User: The target is a bacterial secretion system C-terminal sorting domain-containing protein.

Target sequence: MKTKALFFLVVLLTLTFEFSAQNTHYIYVSDAGGFTSQPWQILRYDLDGTNPQVYISNQDFVANGVGWPQDILFLEDQNVVLISCLVGNKITKHDADSGAYIDDFATIPGGPTRMKIGTDDLIYVLQWSATNNKVLRFQQDGTALGEYTDVGVARSIGMDWDNAGNMYISSYSGSYVQKFDTNGMFMEEFINTELAGPTNIMFEGNGNLLALNWSGNNVKRFDASGNFLGTFTTSITQPEGITVHPVNDNYLIGNGGNGSVDMFQSDGTFVESTIPSGSGGLMQPNAVVIRDATLSTESFIKPKVFVTPTFGSEFKLNTTETQFLDSLELYNTQGEKVASLPLDVTIWNADRLSEGLYILTATKGDSKFSQKIIVQK

Starting minibinder: DENEEVTLKEMHDRIEEVYEEYGLTQIQYFTLIYILSRKKSRGKLTKKQFKDELSFKLTLFKNGIDPIKFD

In silico complex, binder last:
């Protein structure tokens, strides 16, 4: 069971997650509520914008002495989520599946806004303050690494990187975007026209930059040199949150003035309010973040072992896992069903099957699980 | 000219000065930032209007009144 066996296990696990990927994406929205007034919350929706759930409640914010949530950053390897909270100057850490508070990740003296993971796997945090406003870096375990940028960007809300690793930071009140090199050293004021209170910024796949003008009530597009290319849309009010839809590549943008999350094609054409105004109690969308929960081992569609060993001609059923299944079926590599395993036995014998690789498929309701077995006699 | 529109930078810089001068709480500071930024986003806000709105909001704070109720 050497290099080839490990390769097959990785491919099988990937295949299992691919079968369920479309049903496990969720949209998370930080709801700024009344900004400095309750209520505050993080809402979760299905990818189509339906089925609103309170992921992190107002009571949770109040109990932790924080409010006005800004950004949502999943740390999938730890199965946690970070919430930057401008009221209280903290980043709080929660269980990624339940939203349950774990502890404080960090206190951010200048007031945290955006959080992003760089290609170095470090967490980069913007600070709002007029005077304490350099970008901070952290290891994902919370270890503070100090200031990244050599000069600060006052009232900064948005950041992104180009493909070369240069960092760009928007100043809301300054109405500009500044560029920093790969070492965090200031290079230039990249954009200082066509902006009116920019919040989030986002590089597109072709190297263009979108800037969300919260004060100006529009989204504008610039080329890789910072030249204005045109208005993306004016059919948005007080925009801040933006993300790319994982299936259709459209943009989801929070409409702060409407209390909705709206979808636009990349040419700026309005498609729909994917999250309708007020859905789930949404008042003020701030961050809009999509999570692919199929990458979490804490997902309740998790890899299970239904038989042991996975190699041989006689297989012991794990009755703890199998007793609640609707079916347990075996397929060959051509996708043909070759057996149905009885759910009421502890031992199943594959003597009637040819030697080779088979896929064991367990079904419970709409959920499917797969386990690879090798018949060897 | 007081009839000129106040910029976001002028507004936020002045609110920062008031924050320090009056010893405002963080919540009071962010309340000023939000209310006045929203008012500017929804229409023109002259330097005179900004000064008057800021003075009014500070008076509300002195009397324990939440200015968000008026916006």
């Amino acid at each position: 069971m050497k290099t080839k066996a490990l390769f097959f296990l990785v491919v099988l696990l990937t295949l299992t997650f691919e079968f369920s990927a479309q049903n496990t994406h969720y949209i998370y929205v930080s709801d700024a509520g009344g900004f400095t007034s309750q209520p505050w919350q993080i809402l979760r929706y299905d990818l189509d914008g339906t089925n609103p759930q309170v992921y992190i409640s107002n009571q949770d914010f109040v109990a932790n002495g924080v409010g006005w949530p800004q950004d949502i950053l999943f740390l999938e390897d730890q199965n946690v989520v970070l919430i930057s909270c401008l009221v209280g100057n903290k980043i709080t850490k929660h269980d990624a599946d339940s939203g349950a508070y774990i502890d404080d990740f960090a206190t951010i003296p200048g007031g945290p806004t955006r959080m992003k993971i760089g290609t170095d796997d470090l967490i980069y945090v913007l600070q709002w303050s007029a005077t304490n406003n350099k970008v901070l870096r952290f290891q994902q375990d919370g270890t503070a690494l100090g200031e990244y940028t050599d000069v600060g960007v006052a009232r900064s809300i948005g950041m992104d990187w180009d493909n070369a690793g240069n960092m760009y930071i928007s100043s809301y009140s300054g109405s500009y975007v500044q560029k920093f090199d790969t070492n965090g050293m200031f290079m230039e004021e990249f954009i200082n026209t066509e902006l009116a209170g920019p919040t989030n910024i986002m590089f597109e796949g072709n190297g263009n930059l979108l800037a969300l003008n919260w004060s100006g009530n529009n989204v504008k597009r610039f080329d890789a040199s910072g030249n204005f290319l045109g208005t993306f849309t004016t059919s948005i009010t007080q925009p801040e949150g933006i993300t790319v839809h994982p299936v259709n590549d459209n943009y989801l943008i929070g409409n702060g003035g409407n209390g909705s999350v709206d979808m636009f094609q990349s040419d700026g054409t309005f498609v729909e309010s994917t999250i309708p105004s007020g859905s789930g109690g949404l008042m003020q969308p701030n961050a809009v973040v999509i999570r692919d929960a199929t990458l979490s081992t804490e997902s309740f569609i998790k890899p299970k072992v239904f038989v042991t060993p996975t190699f041989g001609s006689e297989f012991k059923l794990n009755t703890t896992e199998t007793q609640f299944l609707d079916s347990l079926e075996l397929y060959n590599t051509q996708g043909e069903k070759v057996a149905s395993l009885p759910l009421d036995v502890t031992i199943w014998n594959a003597d009637r099957l040819s030697e080779g690789l088979y896929i064991l498929t367990a079904t419970k309701g709409d959920s499917k699980f797969s386990q690879k077995i090798i018949v060897q006699k | 000219d007081e009839n000129e529109e106040v910029t976001l930078k002028e507004m936020h810089d002045r609110i920062e000065e008031v924050y320090e001068e009056y010893g405002l709480t963080q919540i009071q500071y962010f309340t000023l930032i939000y209310i006045l930024s929203r008012k500017k986003s929804r229409g023109k806000l002259t330097k005179k209007q900004f000064k008057d709105e800021l003075s009014f909001k500070l008076t509300l704070f002195k009397n324990g009144i939440d200015p968000i109720k008026f916006d």

Advisor: All structures and outcomes here are computed predictions, with nothing measured in an assay.

User: The first round changes the binder's isoleucine 68 to phenylalanine. This loop residue grazes the target's Gly34 and Thr36. What happens?

Advisor: The substitution is computed to be strongly unfavorable, and the starting design remains the incumbent. No reliable bound structure emerges. A rigid ring may fit poorly here, but such light contacts hardly explain so large a loss.

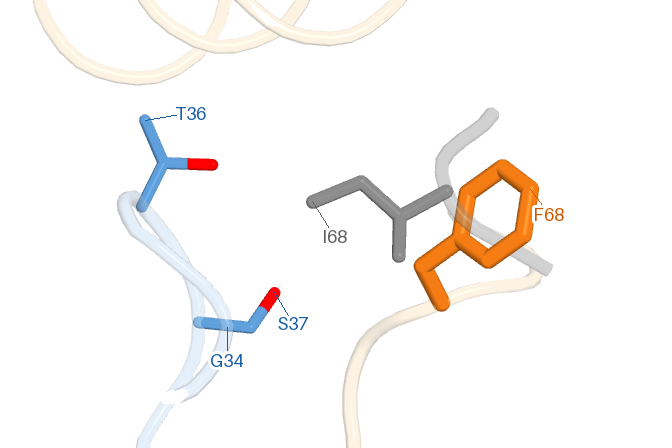
Isoleucine 68 to phenylalanine, overlaid on the earlier pose near Gly34, Thr36 and Ser37, with the old side chain gray, the new one orange and target residues blue. Here and below, any dashes link polar atoms that lie close in one sampled model; the discussion ignores those that don't recur across predictions.

User: What about histidine 12 to leucine, in the first helix? His12 rests against the target's Trp128, Arg155, Tyr172 and Ser173, with a backbone hydrogen bond to Arg155.

Advisor: The modelled interface improves, making this the incumbent. Leu12 keeps the backbone bond and the packing, except against Trp128. The binder's Ser37 now hydrogen-bonds to the target's Tyr172 and meets Trp214, while the binder's Phe30 reaches the target's Thr36. Leucine probably suits these aromatic surroundings because it has no polar atoms to bury.

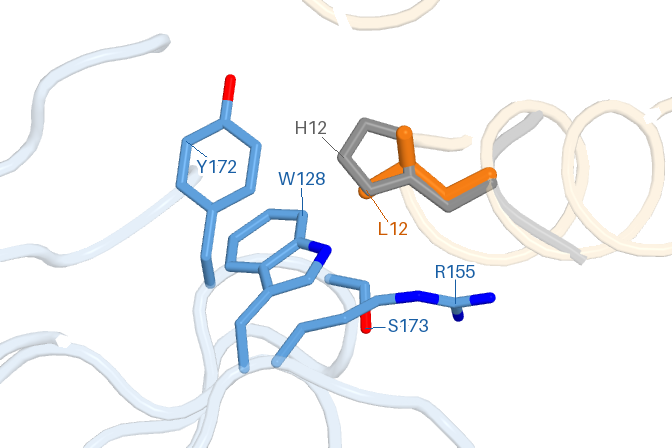
Histidine 12 to leucine, with the target's Trp128, Arg155, Tyr172 and Ser173.

User: And tyrosine 34 to arginine, in the second helix, where the ring lies against the target's Phe35?

Advisor: Predicted affinity decreases sharply, so Tyr34 stays. The model cannot place the variant with confidence. A flexible, charged side chain is probably a poor replacement for ring-to-ring packing.

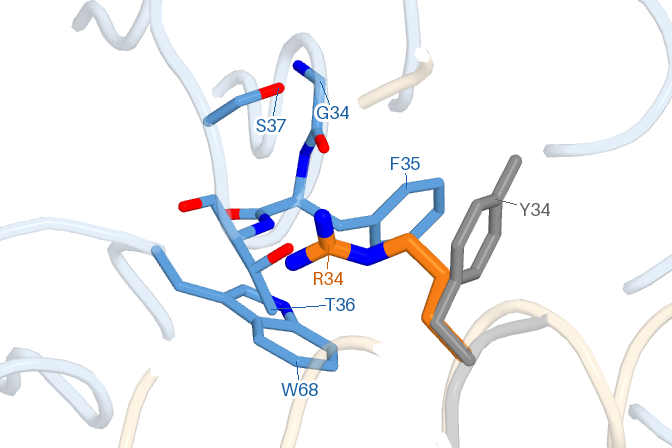
Tyrosine 34 to arginine, overlaid on the earlier pose by the target's Phe35 and Trp68.

User: Next come glutamine 26 to methionine and isoleucine 27 to valine, both in the second helix. Gln26 hydrogen-bonds to the target's Asn89 and the backbone of Leu86 and Gly88; Ile27 contacts the target's Thr36 and Val87.

Advisor: The pair is predicted to be severely damaging and is dropped. No convincing complex forms. Methionine cannot reproduce the amide's hydrogen bonds, and valine offers less packing surface, so either could be responsible.

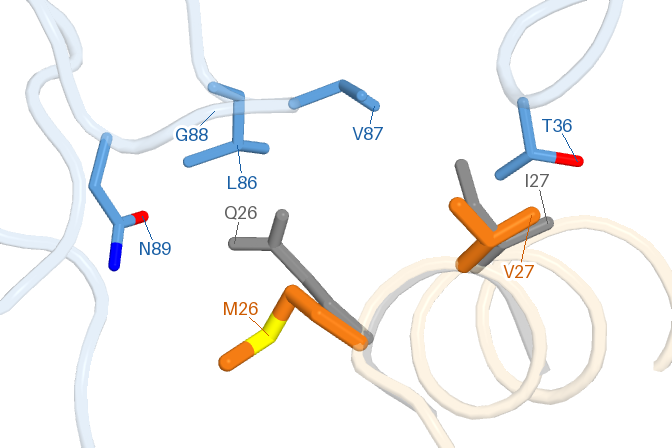
Glutamine 26 to methionine and isoleucine 27 to valine, overlaid on the earlier pose by the target's Thr36, Leu86, Val87, Gly88 and Asn89.

User: How does isoleucine 68 to methionine fare? In the incumbent, Ile68 brushes the target's Gly34, Thr36 and Ser37.

Advisor: It is predicted to be tolerated, with essentially no change, and the incumbent keeps isoleucine. Met68 lightly touches the target's Gly34 and Thr36. A flexible nonpolar chain can apparently settle where phenylalanine cannot.

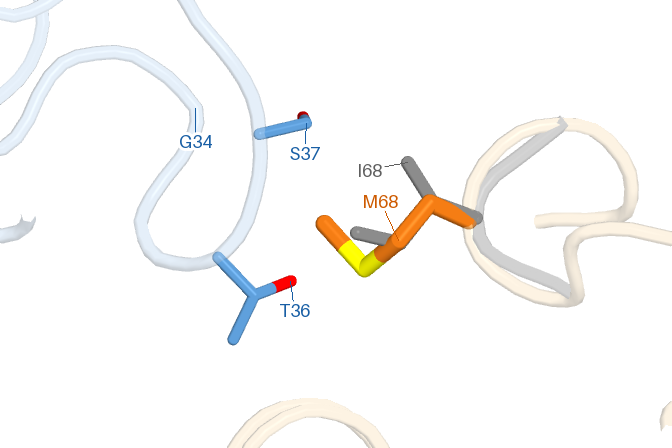
Isoleucine 68 to methionine, beside the target's Gly34, Thr36 and Ser37.

User: Take glutamate 16 to aspartate with arginine 42 to isoleucine. Glu16, in the first helix, contacts the target's Ala130 and forms a salt bridge with Arg155. Arg42, in the second, hydrogen-bonds to the target's Gln238.

Advisor: Together they are predicted to strengthen binding, and both enter the incumbent. Asp16 keeps the salt bridge but leaves Ala130, and Ile42 only skims Gln238, which now hydrogen-bonds to the binder's Arg38. The binder's Leu12 gains packing against the target's Trp128, while the binder's Tyr29 loses its hydrogen bond to that residue. The helices may sit more snugly, though neither substitution can be credited alone.

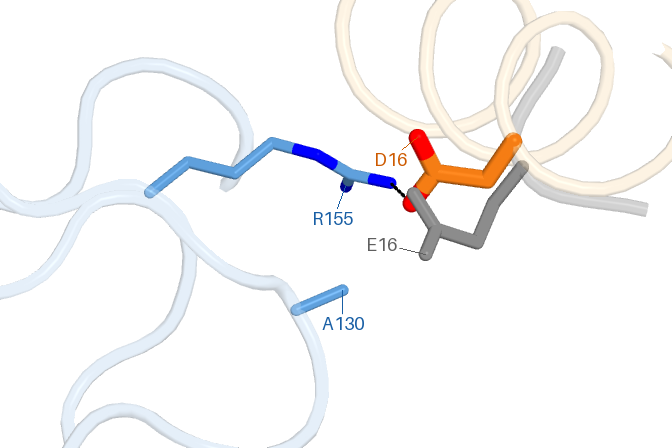
Glutamate 16 to aspartate, with the target's Ala130 and Arg155.

User: What of isoleucine 68 to histidine? Ile68 now lies loosely along the target's Gly34, Phe35, Thr36 and Ser37.

Advisor: The modelled interface deteriorates, and the incumbent stands. His68 does hydrogen-bond to the target's Thr36, so a new bond is no guarantee of a gain. Taken with phenylalanine and methionine, this suggests that the position prefers a nonpolar chain to a ring.

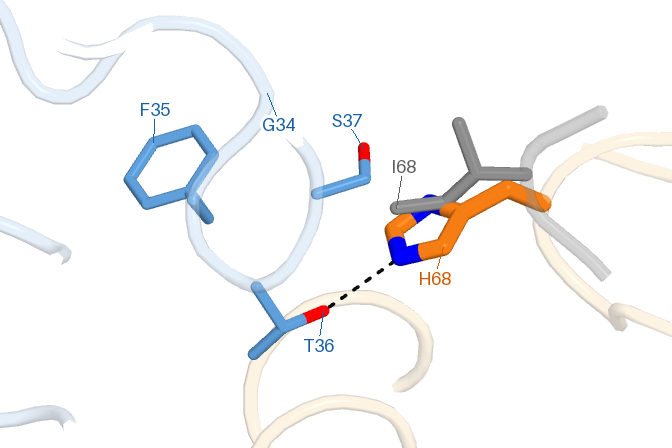
Isoleucine 68 to histidine, beside the target's Gly34, Phe35, Thr36 and Ser37.

User: Now leucine 12 to valine with tyrosine 29 to phenylalanine. Leu12 nestles among the target's Trp128, Arg155, Tyr172 and Ser173; Tyr29, in the second helix, has only glancing contact with Trp128.

Advisor: This combination is computed to be highly unfavorable and is discarded. Its placement on the target is uncertain. Valine is shorter and less suited to a helix, so it may underfill the site, but the loss of Tyr29's hydroxyl could also matter.

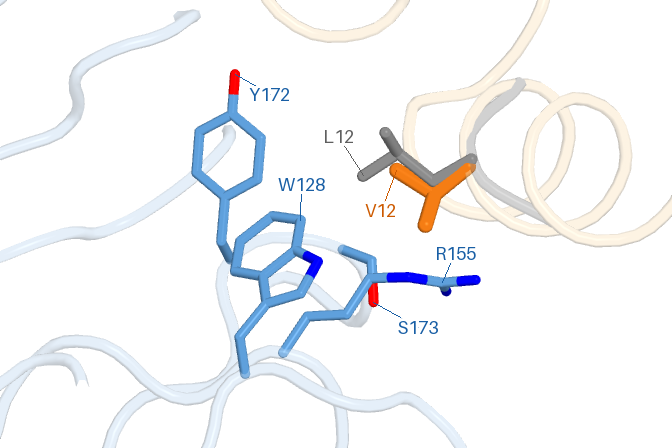
Leucine 12 to valine, overlaid on the earlier pose among the target's Trp128, Arg155, Tyr172 and Ser173.

User: And isoleucine 33 to tyrosine? Ile33 sits in the second helix against the target's Trp128.

Advisor: It is predicted to weaken binding greatly, so Ile33 is retained. Tyr33 reaches the target's Trp68 and Tyr172 as well as Trp128. The added contacts do not explain the loss; perhaps the larger ring crowds this aromatic cluster or buries its hydroxyl without a partner.

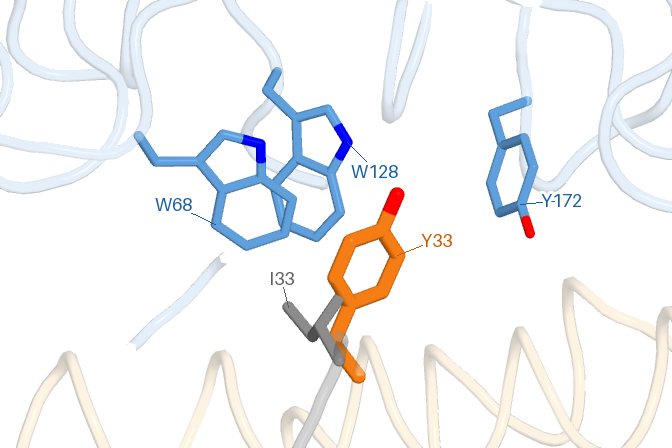
Isoleucine 33 to tyrosine, with the target's Trp68, Trp128 and Tyr172.

User: What does arginine 38 to leucine do? Also in the second helix, Arg38 lies against the target's Trp214 and hydrogen-bonds to Gln238 and Gln284.

Advisor: Predicted affinity decreases steeply, and arginine stays. No dependable binding arrangement appears. Leucine could offer the tryptophan a nonpolar surface, but it lacks the reach and hydrogen-bond donors that the glutamines probably require.

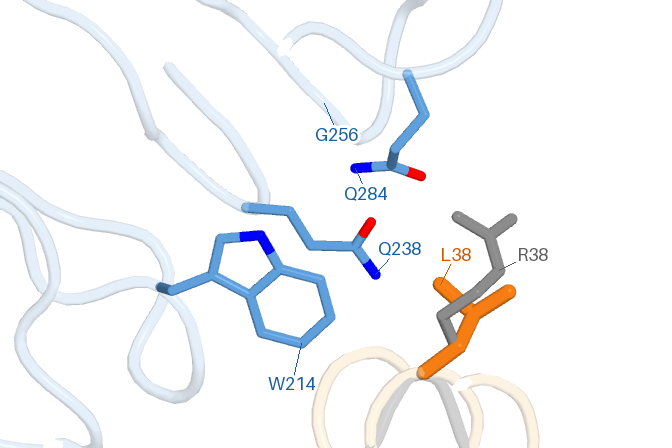
Arginine 38 to leucine, overlaid on the earlier pose by the target's Trp214, Gln238 and Gln284.

User: How about tyrosine 34 to leucine, at the contact with the target's Phe35?

Advisor: The modelled interface deteriorates badly, leaving the incumbent unchanged. The variant has no well-defined position on the target. Since arginine also fares poorly, the site seems to need tyrosine's broad ring, or possibly its hydroxyl, beyond simple hydrophobicity.

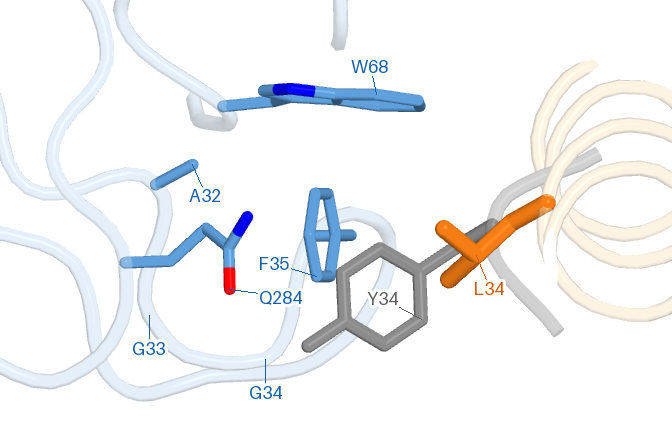
Tyrosine 34 to leucine, near the target's Phe35, Trp68 and Gln284.

User: Consider leucine 12 to lysine with glutamine 26 to glutamate. Leu12 packs with the target's Trp128, Arg155, Tyr172 and Ser173. Gln26 contacts the target's Val87 and hydrogen-bonds to Leu86, Gly88 and Asn89.

Advisor: These are predicted to be very damaging together, and neither is kept. The model finds no trustworthy complex. Lysine would put a positive charge beside the target's Arg155, while glutamate cannot donate hydrogen bonds to backbone carbonyls. Either might account for the result.

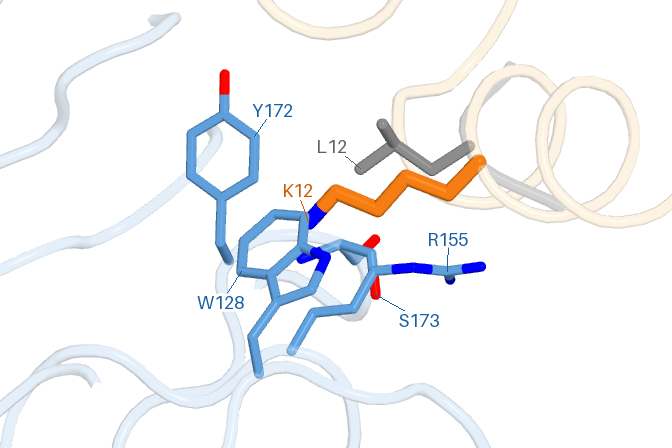
Leucine 12 to lysine, overlaid on the earlier pose among the target's Trp128, Arg155, Tyr172 and Ser173.

User: What about aspartate 13 to phenylalanine with phenylalanine 30 to glutamine? Asp13, in the first helix, forms a salt bridge with the target's Arg155. Phe30, in the second, is surrounded by the target's Phe35, Trp68, Leu86, Val87 and Trp128.

Advisor: The pair is computed to be deeply unfavorable, so both original residues remain. The variant does not dock convincingly. Losing a charge pair and putting a polar amide into a hydrophobic pocket are both plausible causes, and this round cannot separate them.

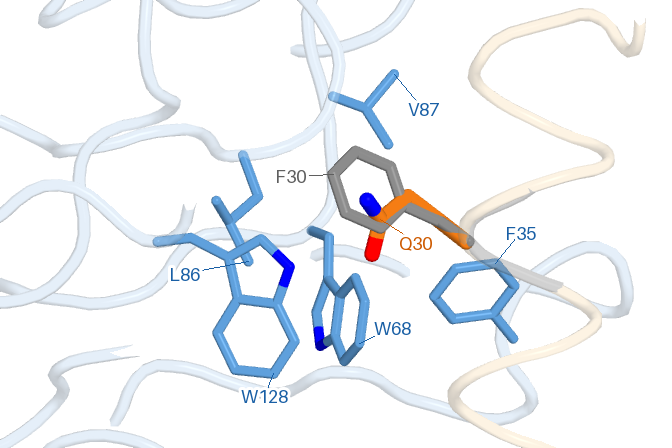
Phenylalanine 30 to glutamine, overlaid on the earlier pose among the target's Phe35, Trp68, Leu86, Val87 and Trp128.

User: And glutamine 26 to tryptophan with aspartate 66 to histidine? Gln26 bonds to the target's Leu86, Gly88 and Asn89, while Asp66, in a loop, hydrogen-bonds to the target's Thr36.

Advisor: They are predicted to weaken binding drastically, and the incumbent holds. No credible bound structure results. Tryptophan is bulky and probably cannot match the amide's bonding, and histidine may disturb the bond to Thr36. Every replacement of Gln26 comes with another substitution, so its importance remains an inference.

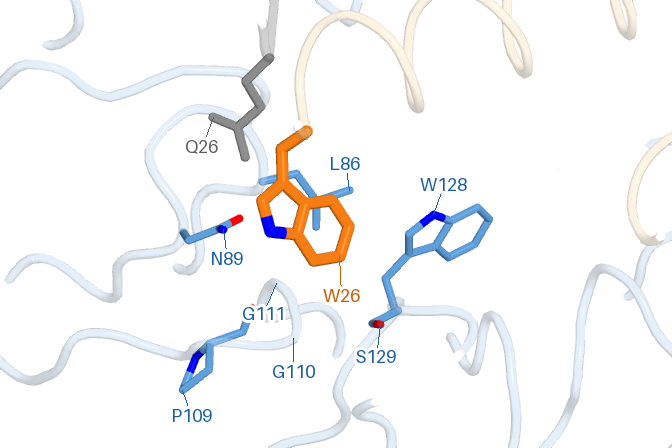
Glutamine 26 to tryptophan, near the target's Leu86, Asn89 and Trp128.

User: Which design is best overall, and what does this target want from a binder?

Advisor: The best combines histidine 12 to leucine, glutamate 16 to aspartate and arginine 42 to isoleucine. Its interface is confidently modelled, and its predicted binding is far better than the starting design's.

Final sequence: DENEEVTLKEMLDRIDEVYEEYGLTQIQYFTLIYILSRKKSIGKLTKKQFKDELSFKLTLFKNGIDPIKFD

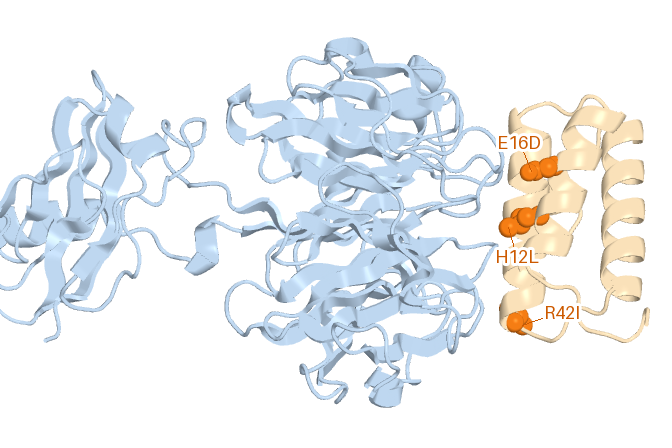
The final complex, with the target pale blue, the binder pale orange and side chains that differ from the start as orange spheres.

On the binder's first helix, the predictions favor leucine at 12, against the target's Trp128 and Tyr172, with acidic residues at 13 and 16 facing the target's Arg155.

On the second helix, they favor a hydrophobic core: Phe30 in the pocket lined by the target's Trp68, Leu86 and Trp128, a compact Ile33 against Trp128, and Tyr34 against the target's Phe35. Polar residues flank it. The binder's Gln26 bonds to the target's Leu86, Gly88 and Asn89, and its Arg38 to the target's Gln238 and Gln284. The binder's Ser37 and Ser41, never varied, bond to the target's Tyr172 and Asn217 respectively.

The predictions argue against tyrosine at binder position 33, arginine or leucine at 34, leucine at 38 and rings at 68. Less certainly, because the substitutions come in pairs, they discourage valine or lysine at 12, a polar residue at 30, and giving up Asp13 or Gln26.